Substitutions in a minibinder against a haloacid dehalogenase-like hydrolase

The target is a haloacid dehalogenase-like hydrolase from the Terrabacteria group.

Target sequence: MRYNGIIFDFNGTLFFDTDIHIQAWDTIAMKVIGKHMTKEILVQKYWGLANVDLIQQMTNNTLSKEECKRLSAEKEALYRKYVKNNPSATLAPGVIEFFHYLKQHNIPFTIASASIKENIDFYVSEFHLDQWIDPDTIVYDDGTYRNKYEMYIEAMRRLHIKNPVIVFEDSINGILAAKEANAKVIAISSDSLEAHDLPFLSATIKDFQGIVELLETLPE

Starting binder: MSEEFKKILEEFREAVKEGKGAKEIQEIFVQLLKMANEEGAKELMDALLKLYRFATSVSSSGGSASFSSNSEEVDEAFEDVLKAYEKAKKQ

All structures and binding changes here are computed predictions, not experimental observations.

From what the model says, the binder substitutions S64→L/S66→R likely have no effect on binding. In the binder's loop, L64 touches target G48 as serine did. R66 trades a backbone hydrogen bond with G48 for a salt bridge to target D53, while binder G63 loses its bond to target S171. Gains and losses may cancel, and the starting design remains the parent.

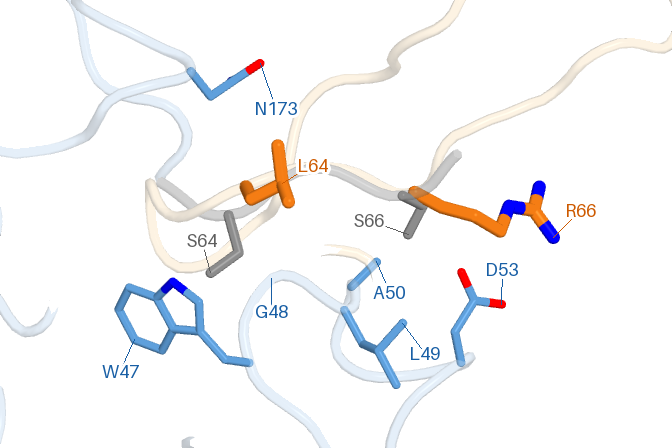
S64→L/S66→R near target W47, G48 and D53, with old side chains gray, new ones orange and target residues blue. In every panel, a dashed line is a polar contact in that particular model; the description keeps to bonds found in a majority of the models.

With F54→A/V58→I, the predicted complex seems just as tightly bound. Binder F54, in helix 3, only grazed target R146, so alanine gives up little. In the loop, I58 loses valine's contacts with target A114 and N147, apparently at little cost. The parent stays.

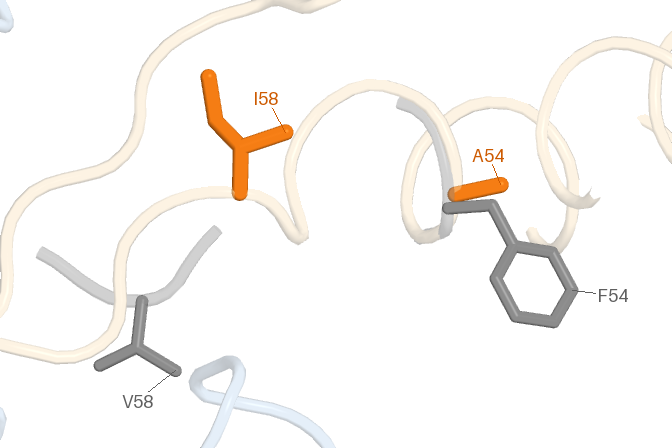
F54→A/V58→I, with the old binder laid onto the new pose and no target residue close enough to draw.

If we introduce L49→F/A65→V, the model predicts looser binding. In helix 3, F49 keeps leucine's contacts with target L176, K179 and E180 and reaches F200. In the loop, V65 adds target W47 and a backbone bond to G48. Binder L33 slips from target L176 to F200, but the contacts do not clearly explain the decline. Both substitutions are dropped.

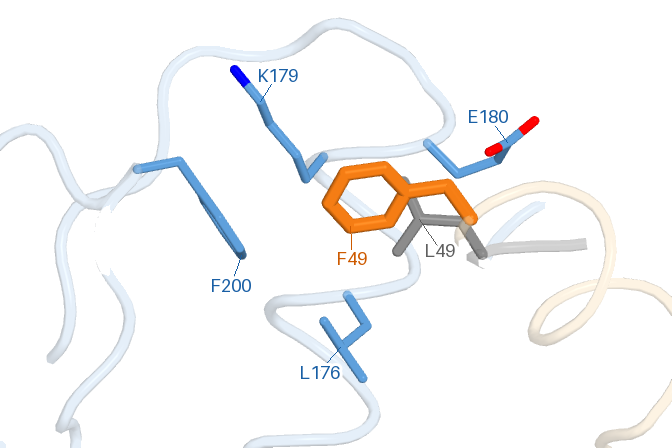
L49→F beside target L176, K179, E180 and F200.

For this binder, K23→Y/S59→N is predicted to be binding-neutral. Y23, in helix 2, lies against target W47 as lysine did, so the ring seems to add little. Loop residue N59 settles against target A50, which serine only brushed. Neither is kept.

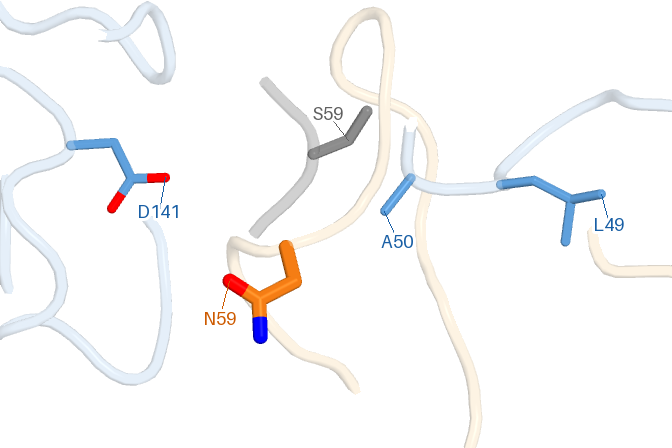
S59→N near target L49, A50 and D141.

Once V58→T/S66→R is introduced, the modelled interaction persists essentially unaltered. T58 replaces valine's packing with hydrogen bonds to the target backbone at R146 and K148, and R66 again exchanges its bond with target G48 for the D53 salt bridge. These polar contacts may only repay the cost of shedding water. The parent stays.

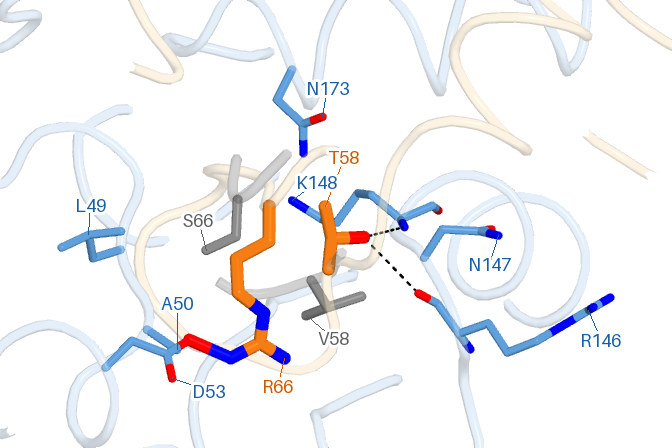
V58→T/S66→R with target D53, R146, N147 and K148.

From what the model says, S61→Q/S66→R likely leaves binding unchanged. Loop residue Q61 rests against target N51, where serine had only glancing contact. R66 pairs with target D53 once more, and again the mutant gains nothing overall, so it is set aside.

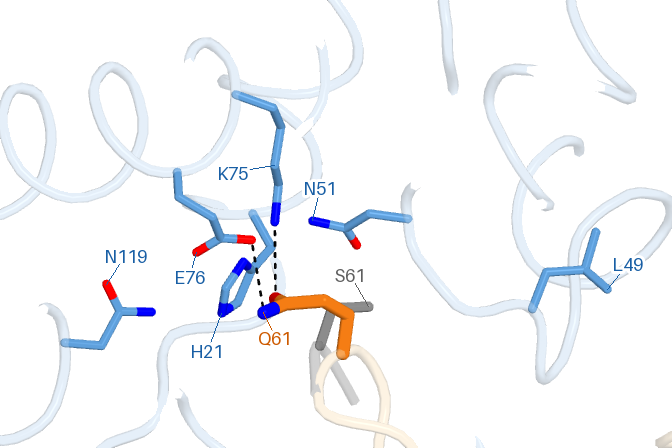
S61→Q near target H21, L49, N51 and E76.

With L49→Y/S64→E, the modelled complex seems more loosely bound. Y49 reaches target F200 much as phenylalanine did. E64 leaves target G48 for W47 and hydrogen-bonds to S171 and N173, but brings a negative charge close to D170 and E194. Repulsion could be responsible, as could a ring at binder position 49, which this mutant shares with the earlier weakened one. Neither is kept.

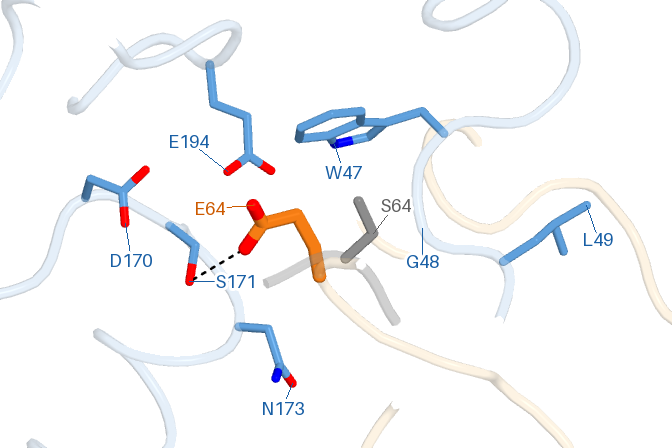
S64→E among target W47, D170, S171, N173 and E194.

If we introduce S64→N/A65→L, we can expect steady binding. N64 adds a hydrogen bond to the backbone of target L49, and L65 bonds to the G48 backbone while keeping alanine's contact with N173. Binder G63 loses its bond to target S171, perhaps offsetting these gains. Bulk at position 65 is thus tolerable in this pairing, but the parent stays.

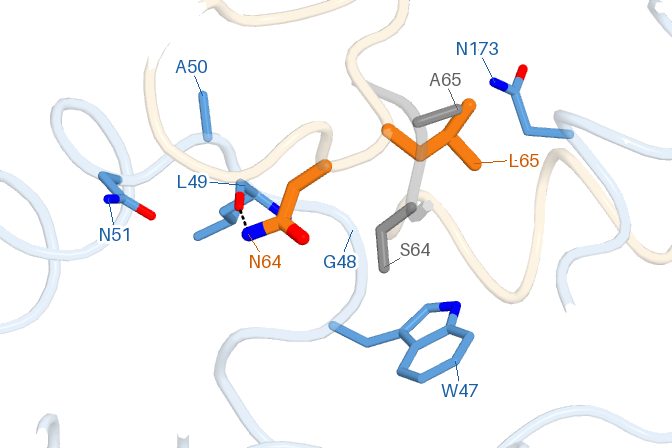
S64→N/A65→L beside target G48, L49 and N173.

For this binder, N37→H/V58→L is predicted to help binding. H37, in helix 2, touches target P199 as asparagine did. L58 keeps valine's contacts with target A114 and N147, extends to D141 and M151, and forms a backbone bond with R146. Leucine branches farther from the backbone than valine, isoleucine or threonine, which may let it reach deeper, although H37 could also contribute. This mutant becomes the parent.

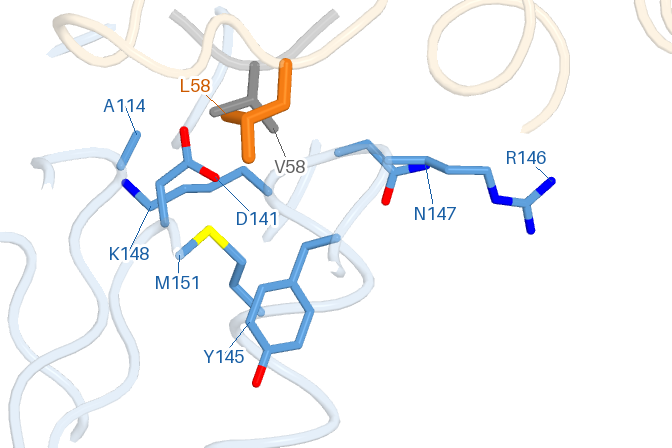
V58→L with target A114, D141, R146, N147 and M151.

Once S61→L/G62→F is introduced, the predicted interaction strengthens. Serine only skimmed the target, and glycine had no stable contact. Now L61 nestles against target L42, Y46 and L54 and makes a backbone bond with L49, while F62 sits among T18, H21, I22, L42, W47 and L193. Burying this largely hydrophobic surface plausibly drives the gain. Both substitutions pass into the new parent.

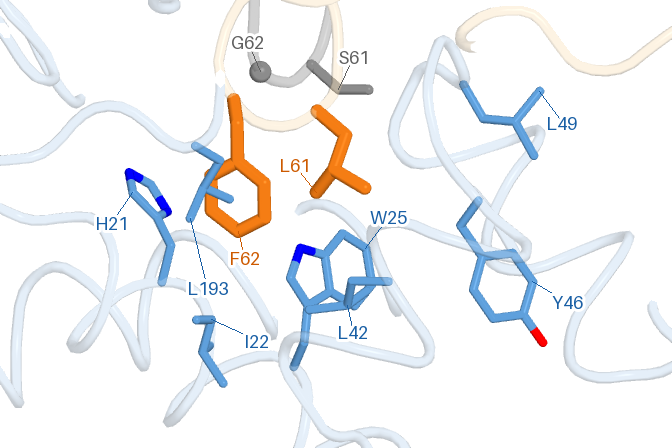
S61→L/G62→F near target H21, I22, L42, Y46 and L193, with the old binder laid onto the new pose.

From what the model says, F29→Y/L49→E likely diminishes binding severely. The mutant cannot be placed reliably on the target, so its contacts are unknown. In the parent, binder F29 (helix 2) and L49 both cover target L176. Adding a hydroxyl and a charge there, with the charge near target E180, could spoil a hydrophobic patch. Both are discarded.

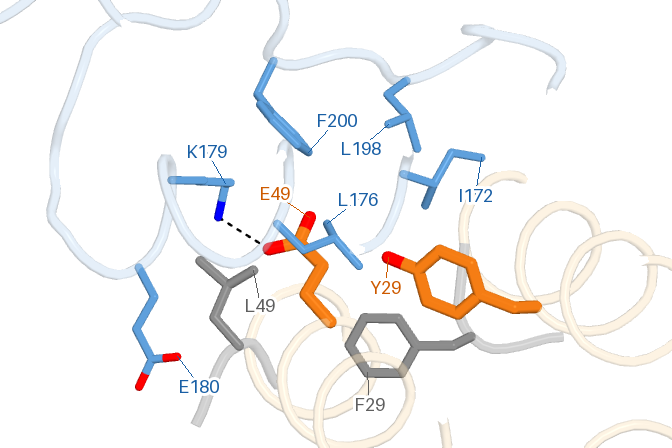
F29→Y/L49→E with target I172, L176, K179 and E180.

With K23→P/S60→G, the predicted complex seems as tightly bound as the parent. P23 keeps target W47 but loses lysine's contact with V43. Loop residue G60 gives up serine's hydrogen bond to the target G48 backbone and only brushes that region. Neither original side chain appears essential, and the parent stays.

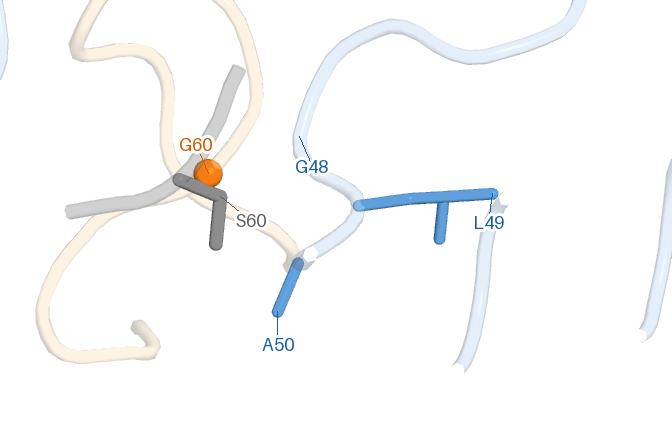
S60→G beside target G48, L49 and A50.

If we introduce R53→S/G63→Y, the model expects looser binding. In helix 3, S53 hydrogen-bonds to target N147 and E180, but arginine's salt bridge with E180 and its packing against Y149 are gone. Y63 loses glycine's backbone bond to target S171 and finds little to touch, while binder S64 comes away from target W47. The lost salt bridge or a disturbed loop could each account for this. Neither substitution is kept.

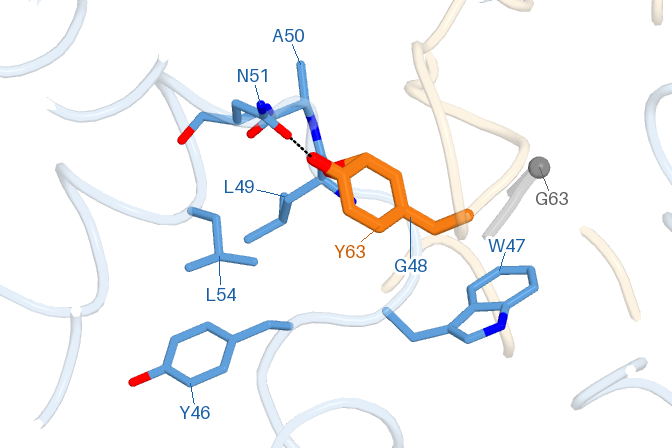
G63→Y near target W47, G48 and L49.

For this binder, L33→I/S57→L is computed to be binding-neutral. I33, in helix 2, adds target L176 and L198 to leucine's contact with F200, suggesting that either aliphatic side chain suits the patch. Loop residue L57, like serine, hardly meets the target. The parent stays.

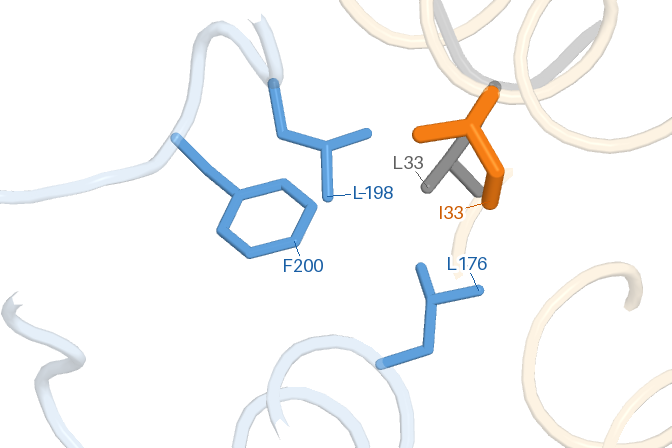
L33→I beside target L176, L198 and F200.

Once S57→A/A65→Q is introduced, the modelled interaction weakens. A57 remains peripheral, Q65 loses alanine's contact with target N173, and the binder shifts. Binder L61 parts from target Y46 and L54, and F62 from T18. Since leucine was tolerated at 65, size alone is an unlikely cause, and the displaced loop may matter more. Both are dropped.

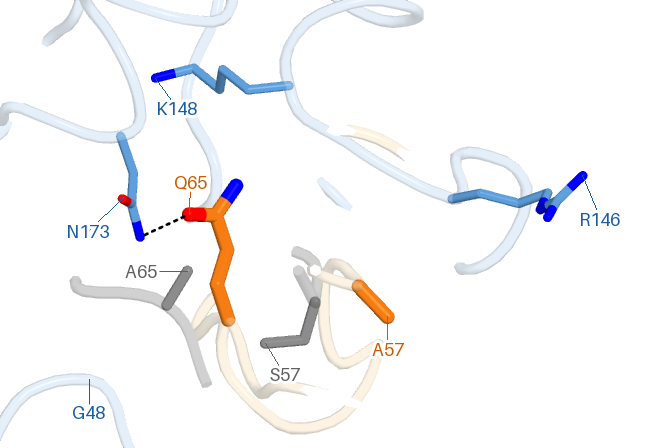
S57→A/A65→Q near target G48, R146, K148 and N173.

From what the model says, Y52→K/F62→M likely diminishes binding sharply. In helix 3, K52 keeps tyrosine's hydrogen bond to target N173 and its contact with L176, but no longer lies against N173. M62 leaves the whole phenylalanine pocket and touches target N11 instead. The binder shifts, and L61 loses target Y46 and L54. The ring at 62 probably anchors the loop, though K52 may share the blame. The parent stays.

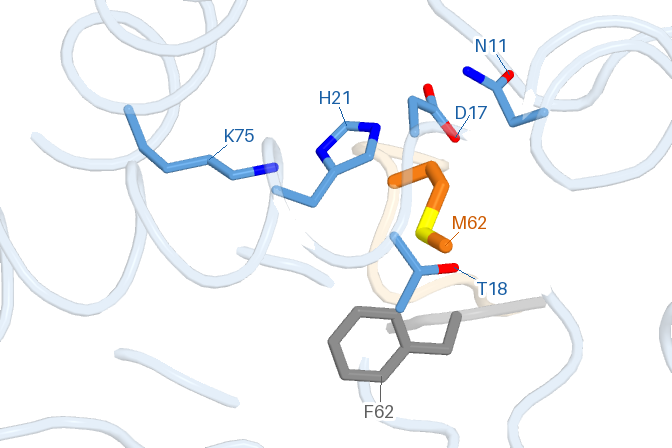
F62→M near target N11, T18 and H21, with the old binder laid onto the new pose.

With S60→G/L61→N, the predicted complex seems no more or less tightly bound. G60 again loses its bond to target G48. N61 gives up leucine's hydrophobic contacts but keeps the backbone bond with target L49, leans on W25, and hydrogen-bonds to W25 and N51. Position 61 apparently accepts a well-placed polar group, hinting that F62 supplied much of the earlier gain. The mutant is not kept.

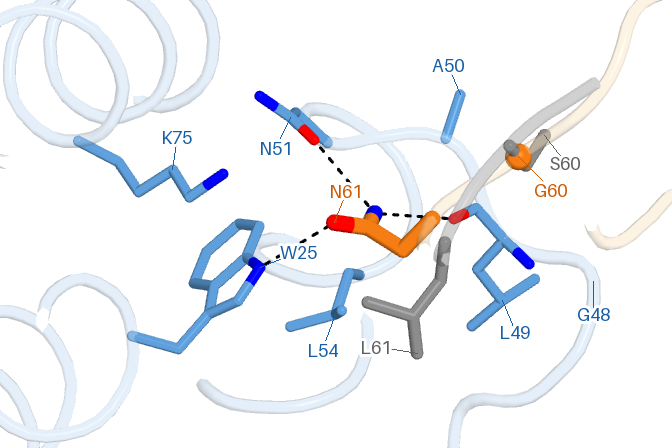
S60→G/L61→N with target W25, G48, L49 and N51.

The best design carries N37→H/V58→L/S61→L/G62→F and is predicted to bind far better than the start.

Final binder: MSEEFKKILEEFREAVKEGKGAKEIQEIFVQLLKMAHEEGAKELMDALLKLYRFATSLSSLFGSASFSSNSEEVDEAFEDVLKAYEKAKKQ

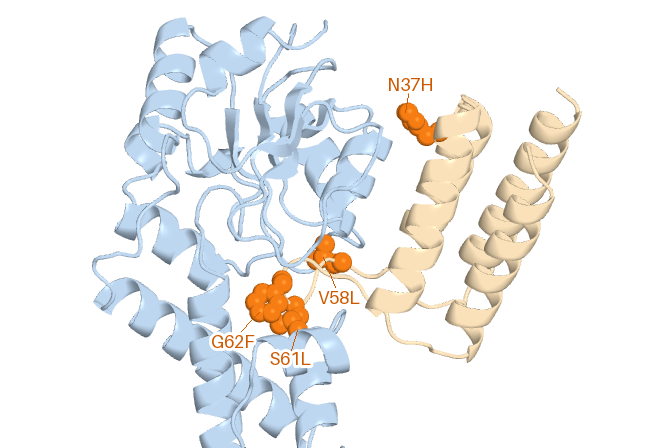
The final complex, with the target pale blue, the binder pale orange and side chains that differ from the start as orange spheres.

The predictions favor a binder loop with phenylalanine at 62, filling the pocket around target I22, L42, W47 and L193. Beside it, position 61 can be leucine or a hydrogen-bonding asparagine, and both keep the backbone bond to target L49. At 58 they favor leucine, which lies against target D141 and N147 in the final model and was only tested together with H37.

On the helices, they favor hydrophobic side chains at 29, 33 and 49 over the target's L176 and F200 patch, Y52 against target N173, and R53 paired with target E180. Binder positions 23, 60 and 66 appear more forgiving.

Every substitution was tested in a pair, so the warnings are provisional. The predictions disfavor rings or a negative charge at binder 49, a hydroxyl on F29, glutamate at 64 near target D170 and E194, tyrosine at 63, glutamine at 65, and the loss of Y52, R53 or F62.